# A nanobody on the surface of a LIM domain protein

The nanobody covered a stretch of short helices and loops, with exposed nonpolar side chains at its centre and charged ones around its rim. This surface belonged to a LIM zinc-binding domain-containing protein from Acrobeloides nanus. All structures and changes in binding described here were computed predictions, not experimental observations.

Target sequence: MFCSGPTIRTCKICEDKIDVIDDKVMIEGHDLHKKCFTCAICDTQLKLGGCAEDKLLKRQFGLMYFCPTHMLLNRDQKLDLLKKRFPVLEHLD

Starting nanobody: QVQLVESGGGSVQAGGSLRLSCAASGRTDNIDLMAWFRQAPGKERENVAVIDSGKTPLYYAESVKGRFTISRDNAKNTVYLQMNSLKPEDTAVYYCAAVDEDLFDVYSDGLDLYWGQGTQVTVSS

The predicted pose of the binder on its target:
């Protein structure tokens, strides 16, 4: 019995193809390059069991993850730091 | 599990200083991040400062940078907040919090934290 060809996997963060040799993370039904699995505020590399999301920010701006340090901030504190890093977000509220 | 007890709150005049302490007891060997939060009347609770088990300050709120210092004594399982140049805007209940490393998972919407009871800080003009 022949298997079908390889499934093309696309990173949910950068939207580029994940090559079969790339490190990847599977989370909540999404595929990500491991290198794209970083804190939205400080870019530290994340791992399963050491990250979290903010549902309100995800609903408003799309998929993003935070390291444990930055998940200790309230929504306004996170948003202030995100807007400093990504000024375009000031116009999407 | 983990109990946190704050102390050091009180009333001071603007420009004064206070030092808050938070003693942790119980099962503390899995505690890495500790933090101070505050909540002023009519406002949402906000993070003030974060420190890790290596005694490295990781975050200060913009409103307190240069005035507040978080520190930690691991032998005493105690975290401190030195508050200098206090302003009336610093009036709030201050809470200590701790993050248990074993309470993380990838599907969490937030962190399960241990919280202290809070200590009142009042800064009069």
């Amino acid at each position: 019995m022949f298997c079908s060809g390889p499934t093309i996997r696309t990173c949910k963060i950068c939207e580029d193809k994940i090559d079969v040799i790339d490190d990847k993370v599977m989370i909540e039904g999404h595929d990500l390059h491991k290198k794209c699995f970083t804190c939205a505020i400080c870019d530290t590399q994340l791992k399963l069991g050491g990250c979290a999301e903010d549902k309100l920010l995800k609903r408003q701006f799309g998929l993003m993850y935070f390291c444990p340090t930055h998940m200790l901030l309230n929504r306004d504190q996170k948003l202030d730091l995100l807007k400093k890093r990504f000024p375009v977000l000031e116009h999407l509220d | 599990q983990v109990q946190l007890v704050e102390s050091g709150g009180g009333s001071v005049q603007a420009g004064g200083s206070l030092r808050l302490s938070c003693a942790a007891s119980g099962r503390t060997d899995n505690i890495d991040l500790m933090a101070w939060f505050r909540q002023a009347p009519g406002k949402e609770r906000e993070n003030v400062a974060v420190i890790d088990s290596g005694k490295t300050p990781l975050y200060y709120a913009e409103s307190v940078k240069g005035r507040f210092t978080i520190s930690r004594d691991n032998a005493k399982n105690t975290v401190y907040l030195q508050m200098n140049s206090l302003k009336p805007e610093d009036t709030a209940v201050y809470y200590c919090a701790a993050v248990d490393e074993d309470l993380f998972d990838v599907y969490s919407d937030g962190l399960d934290l241990y919280w202290g009871q809070g200590t009142q800080v009042t800064v009069s003009s």

Numbering ran sequentially along each chain, without an antibody numbering scheme. Each candidate carried several nanobody substitutions and was compared with the reference, the best design up to that point.

## The patch around target Leu72 and its rim

The first candidate had isoleucine in place of both Leu33 and Gly110, and tryptophan in place of Leu111. It ranked far lower than the starting design, with no reliable binding pose. Leu33 of CDR1 and Leu111 of CDR3 had both rested on target Leu72, so reshaping them may have spoiled a shared fit.

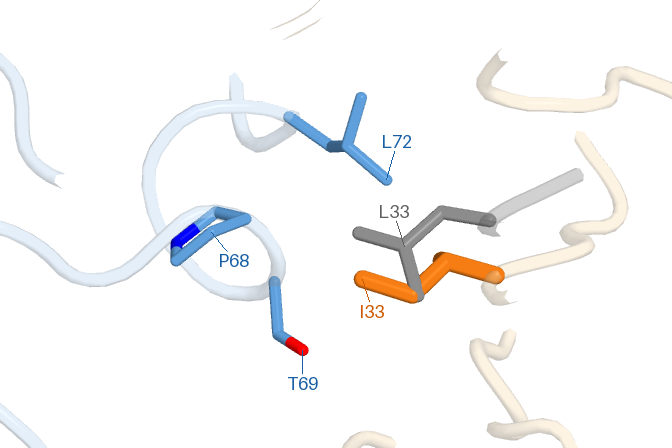
Isoleucine in place of Leu33 near target Pro68, Thr69 and Leu72, with the old side chain gray, the new orange and target residues blue. These views use one predicted model apiece and draw its polar contacts as dashes; the description keeps to bonds found in a majority of the models.

Asparagine in place of Tyr107, threonine in place of Ser108 and alanine in place of Leu113 were together predicted to be highly damaging. No dependable pose emerged. Tyr107 had lain against target Glu28 and Leu113 against Leu72, and their smaller replacements offered less surface to bury.

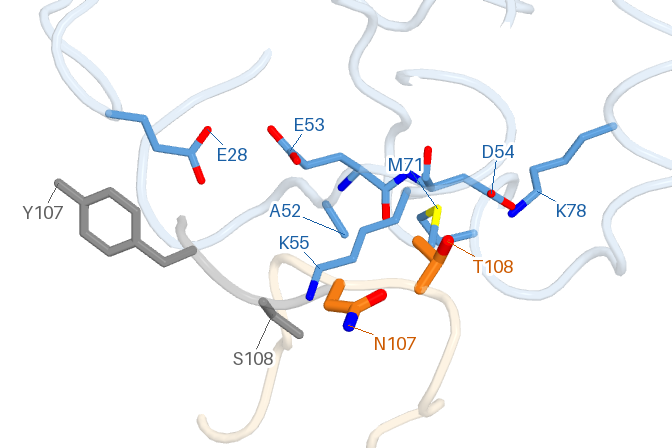
Asparagine 107 and threonine 108, overlaid on the earlier pose near target Glu28, Ala52 and Glu53.

With phenylalanine in place of Tyr59, leucine in place of Val99 and glycine in place of Leu113, the next candidate came out far behind in the prediction. Its placement was uncertain. Tyr59 of CDR2 had covered target Leu73 and Leu81, while the other two met Leu72. Glycine removed one of those side chains entirely, though its share of the loss was unknown.

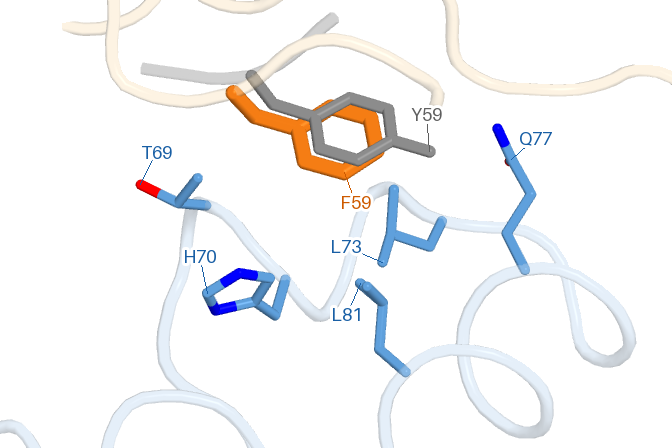
Phenylalanine in place of Tyr59 near target Leu73, Gln77 and Leu81.

Tyrosine in place of both Leu33 and Val50 was predicted to destabilize the complex severely, leaving no credible pose. The original pair had fitted against target Pro68, Thr69 and Leu72, where two aromatic rings may have lacked room.

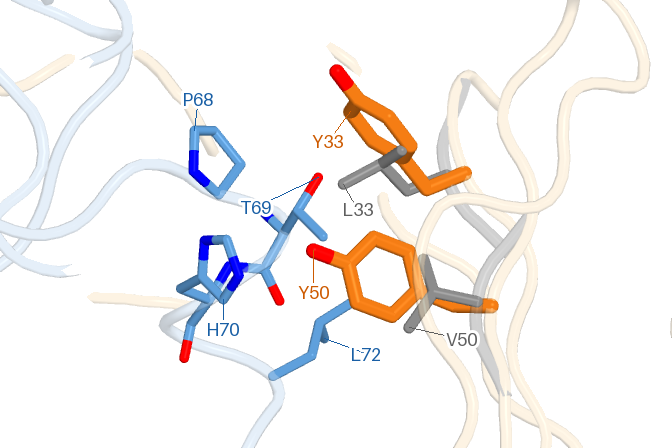
Tyrosines 33 and 50, overlaid on the earlier pose near target Pro68, Thr69 and Leu72.

A candidate with valine in place of Asp109 and tryptophan in place of Leu111 ranked lower. Tryptophan kept the contacts with target Met71 and Leu72 and added a hydrogen bond to the Met71 backbone. Valine still touched target Lys55 but could not complement its charge, and binder Phe104 lost target Gly49. The extra hydrogen bond evidently did not offset the costs.

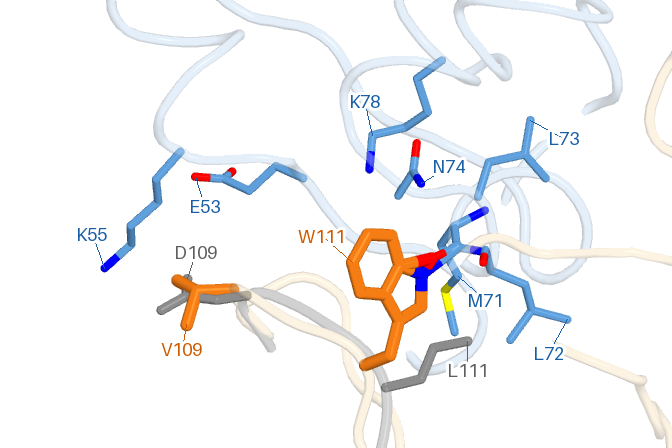
Valine 109 and tryptophan 111 near target Lys55, Met71 and Leu72.

Phenylalanine in place of both Leu58 and Tyr107, with methionine in place of Leu113, was predicted to be strongly deleterious. The original residues had touched target Thr69, Glu28 and Leu72, respectively. These fairly conservative substitutions yielded no trustworthy pose, and the contacts did not explain why.

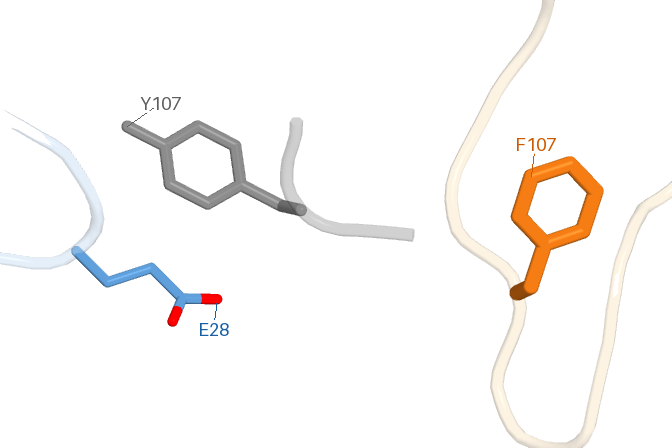
Phenylalanine in place of Tyr107, overlaid on the earlier pose beside target Glu28.

## The middle of CDR3 and neighbouring contacts

The next candidate carried leucine in place of Phe104, glycine in place of Asp105 and phenylalanine in place of Val106. It came out ahead in the prediction and became the reference. Val106 had touched only target Leu48, whereas Phe106 nestled among Ile27, Glu28, Cys51, Glu53 and Tyr65 and made a backbone hydrogen bond to Leu48. Leu104 retained only target Gly50, giving up Gly49 and Pro68.

Asp105 had merely grazed target Cys51, but Gly105 paired its backbone with Gly50 and Cys51. Binder Tyr107 now did likewise with target Cys51 and Glu53, and binder Ser108 hydrogen-bonded to Glu53. The three substitutions together seemed to let CDR3 lie along the target loop like a strand.

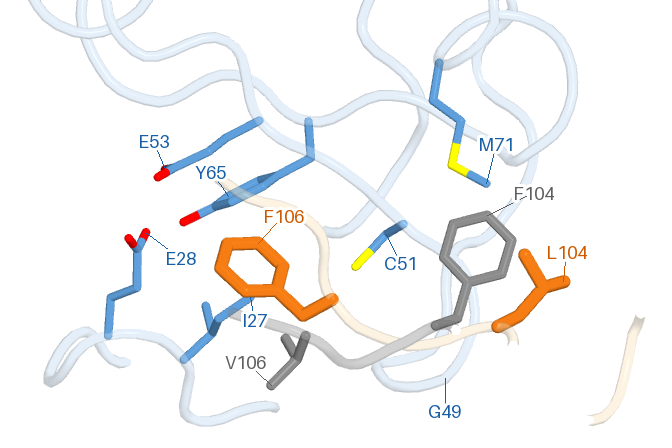
Leucine 104 and phenylalanine 106 near target Ile27, Glu28, Cys51, Glu53 and Tyr65.

Against this new reference, threonine in place of Tyr59, phenylalanine in place of Val99 and asparagine in place of Leu104 ranked much lower. The pose was unresolved. Threonine was probably too short to replace tyrosine's cover of target Leu73 and Leu81 or its hydrogen bond to Gln77, and phenylalanine may have crowded Leu72.

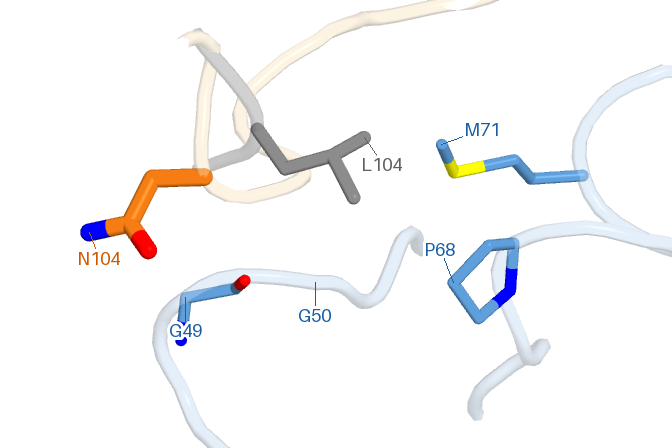
Asparagine in place of Leu104, overlaid on the earlier pose near target Gly49, Gly50 and Pro68.

Glutamate in place of Gly105 and tyrosine in place of Phe106 were jointly predicted to be damaging. Residue 105 now paired with target Gly49 instead of Gly50 and Cys51, and Tyr106 only skimmed the loop. Binder Ser108 also lost target Glu53. Either the new charge or the added hydroxyl could have shifted the backbone pairing.

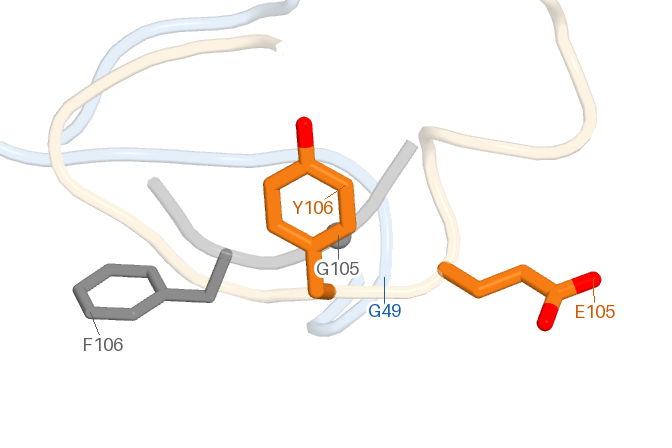
Glutamate 105 and tyrosine 106 near target Gly49, with the earlier binder overlaid on the new pose.

The prediction put histidine in place of Phe106, with phenylalanine in place of Tyr107, far behind. Histidine gained a hydrogen bond to target Glu28 but lost Leu48, Cys51 and Tyr65. Phe107 kept its backbone bond to target Glu53 while losing Cys51, Ala52 and Met71. A smaller, more polar ring at 106 may have anchored the loop less well.

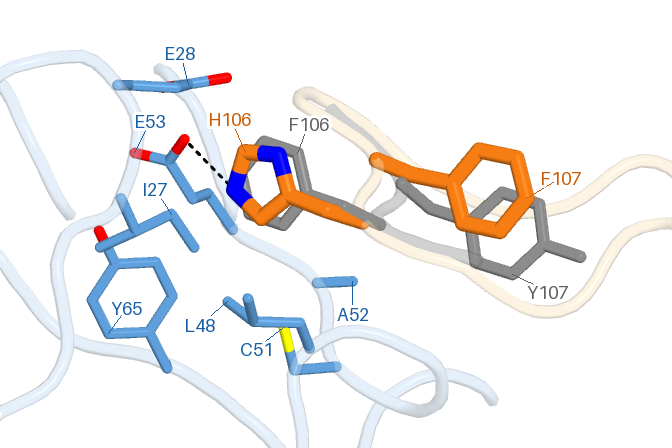
Histidine 106 and phenylalanine 107 near target Ile27, Glu28, Cys51 and Glu53.

Phenylalanine in place of Leu104, alanine in place of Phe106 and isoleucine in place of Asp109 were predicted to destabilize the complex greatly. No convincing pose remained. Alanine could hardly fill the space beside target Ile27 and Tyr65, and isoleucine could not keep the salt bridge that Asp109 made with target Lys55.

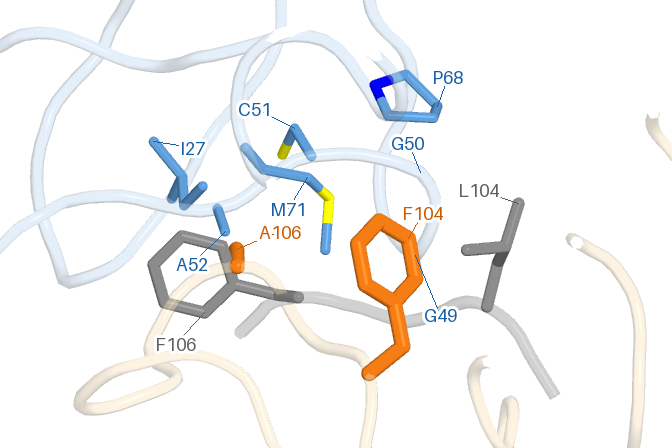
Phenylalanine 104 and alanine 106 near target Ile27, Gly50, Cys51 and Pro68.

Another candidate combined arginine in place of Leu33, serine in place of Val99 and proline in place of Tyr107. It ranked far lower and lacked a reliable pose. Polar groups replaced the nonpolar partners of target Pro68 and Leu72. Proline, having no amide hydrogen, probably also interrupted the backbone pairing along target Cys51 and Glu53.

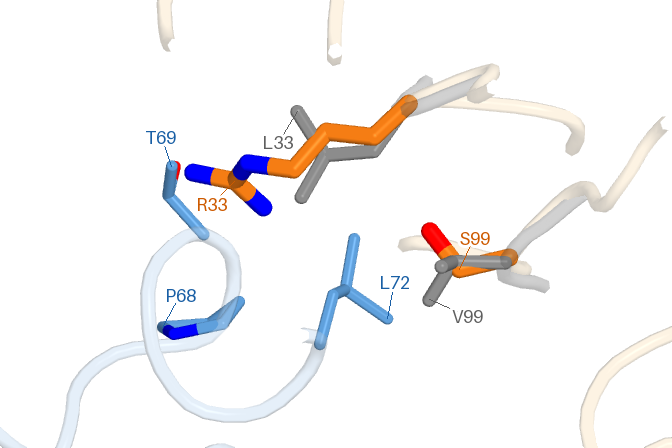
Arginine 33 and serine 99, overlaid on the earlier pose near target Pro68, Thr69 and Leu72.

## The two sides of the CDR3 contact

Threonine in place of Gly105 and valine in place of Leu111 were together predicted to be beneficial, and this candidate became the reference. Threonine preserved the backbone bonds to target Gly50 and Cys51, so glycine was not required for them. Valine kept target Met71 but no longer reached Leu72. The contacts did not explain the gain, although β-branched residues may have steadied an extended loop.

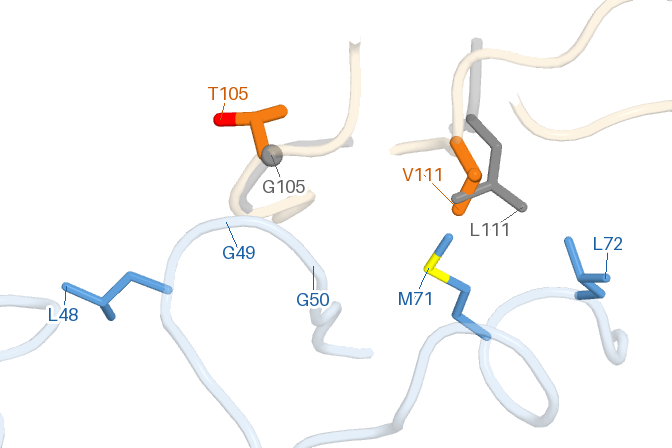
Threonine 105 and valine 111 near target Gly50, Met71 and Leu72.

Serine in place of Leu33, threonine in place of Tyr59 and histidine in place of Val99 came out far behind that reference in the prediction. The binder could not be placed with confidence. The substitutions plausibly eroded the nonpolar cover over target Pro68, Leu72, Leu73 and Leu81.

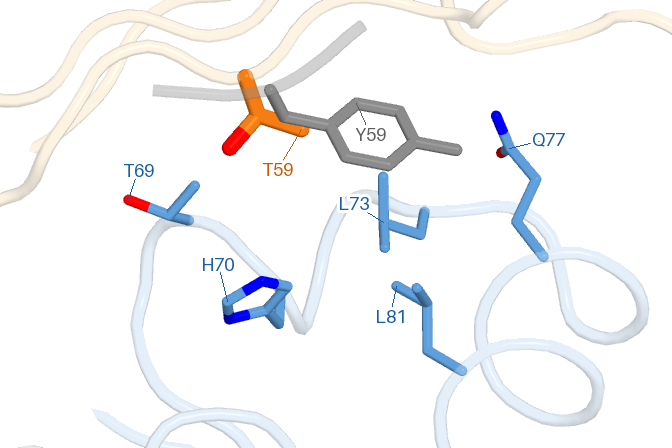
Threonine in place of Tyr59 near target Leu73, Gln77 and Leu81.

A candidate bearing arginine in place of Thr105, tyrosine in place of Ser108 and asparagine in place of Leu113 was predicted to be severely deleterious. Its pose was indeterminate. The bulkier residues may have disturbed the approach to target Gly50, Cys51 and Glu53, while asparagine was a poor chemical match for Leu72.

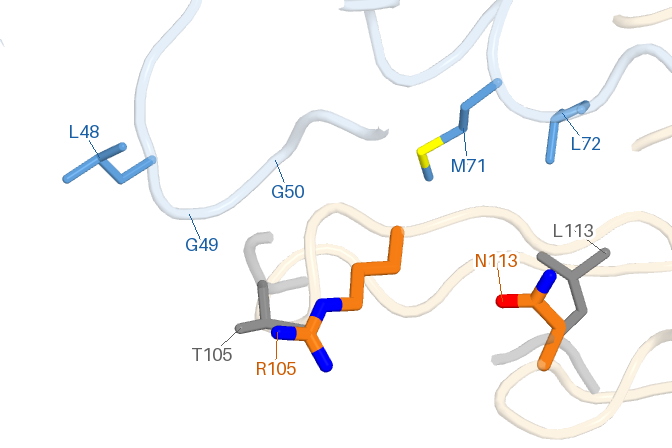
Arginine 105 and asparagine 113, overlaid on the earlier pose near target Gly50 and Leu72.

Asparagine in place of Ser108 and glycine in place of Asp109 ranked much lower. Ser108 had touched target Glu53 and Asp109 had brushed Lys55, but neither replacement held a lasting contact. Binder Tyr107 gained packing against Glu53, yet Thr105 and Phe106 lost backbone bonds to target Cys51 and Leu48. The substituted pair may therefore have supported the shape of the loop.

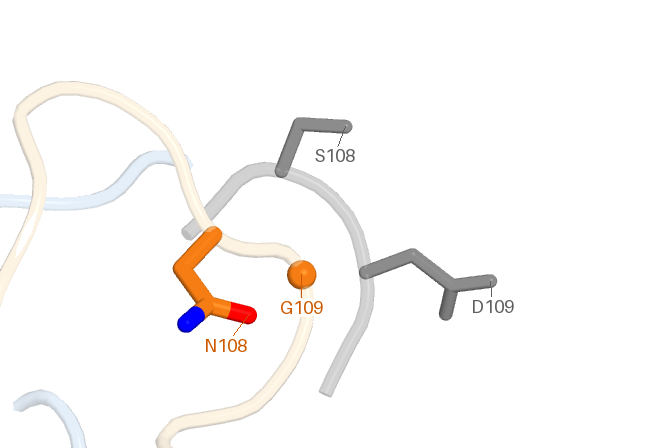
Asparagine 108 and glycine 109, with the earlier binder overlaid on the new pose and no target residue close enough to draw.

Leucine in place of Phe106 and arginine in place of Ser108 were predicted to be very damaging. Arginine left target Glu53 and formed a salt bridge with Glu28, but leucine retained only Ile27 and Cys51. Binder Leu104 and Thr105 lost their hold on target Gly50 and Cys51. The new charge pair apparently could not compensate for the loosened loop.

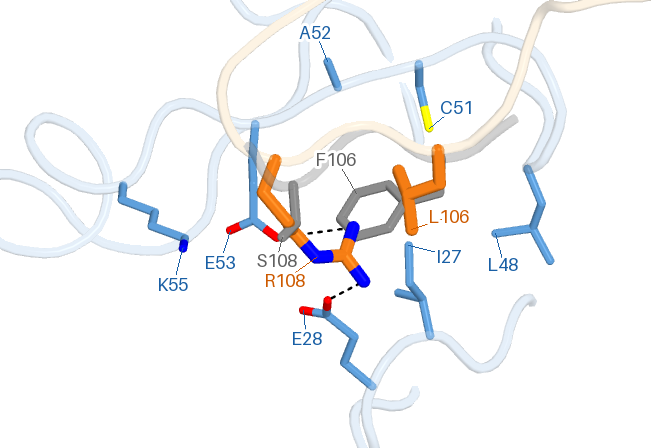
Leucine 106 and arginine 108 near target Ile27, Glu28, Cys51 and Glu53.

## The whole interface

The best design overall carried leucine in place of Phe104, threonine in place of Asp105, phenylalanine in place of Val106 and valine in place of Leu111. It ranked far higher than the starting nanobody, with a confidently predicted interface.

Final nanobody: QVQLVESGGGSVQAGGSLRLSCAASGRTDNIDLMAWFRQAPGKERENVAVIDSGKTPLYYAESVKGRFTISRDNAKNTVYLQMNSLKPEDTAVYYCAAVDEDLLTFYSDGVDLYWGQGTQVTVSS

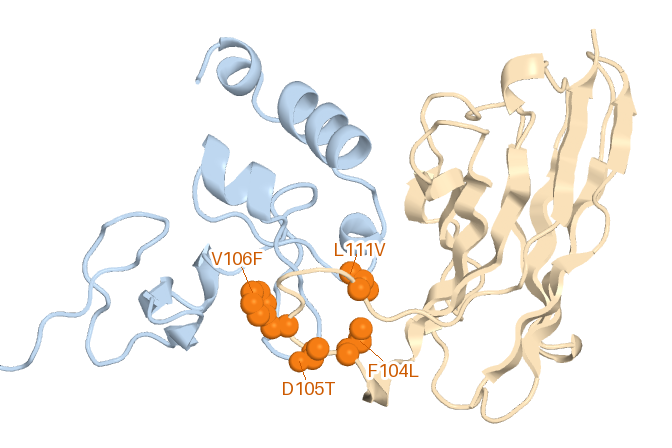
The final complex, with the target pale blue, the binder pale orange and side chains differing from the start as orange spheres.

The predictions favored a binder that covered two areas. Around target Leu72, they favored keeping the nonpolar Leu33, Phe37, Val50, Val99 and Leu113, with Tyr59 spanning target Leu73, Gln77 and Leu81. Along the target loop from Leu48 to Glu53, they favored backbone pairing through binder residues 105 to 107, with glycine or threonine at 105, phenylalanine at 106 and tyrosine at 107. Leu104, Ser108, Asp109 and Val111 flanked this segment.

Because substitutions always came in groups, these preferences remained inferences. The predictions argued against bulky or polar replacements around target Leu72, long charged residues at binder position 105, and a smaller or more polar residue at 106. They also disfavored trading the loop's backbone pairing for an isolated hydrogen bond or salt bridge.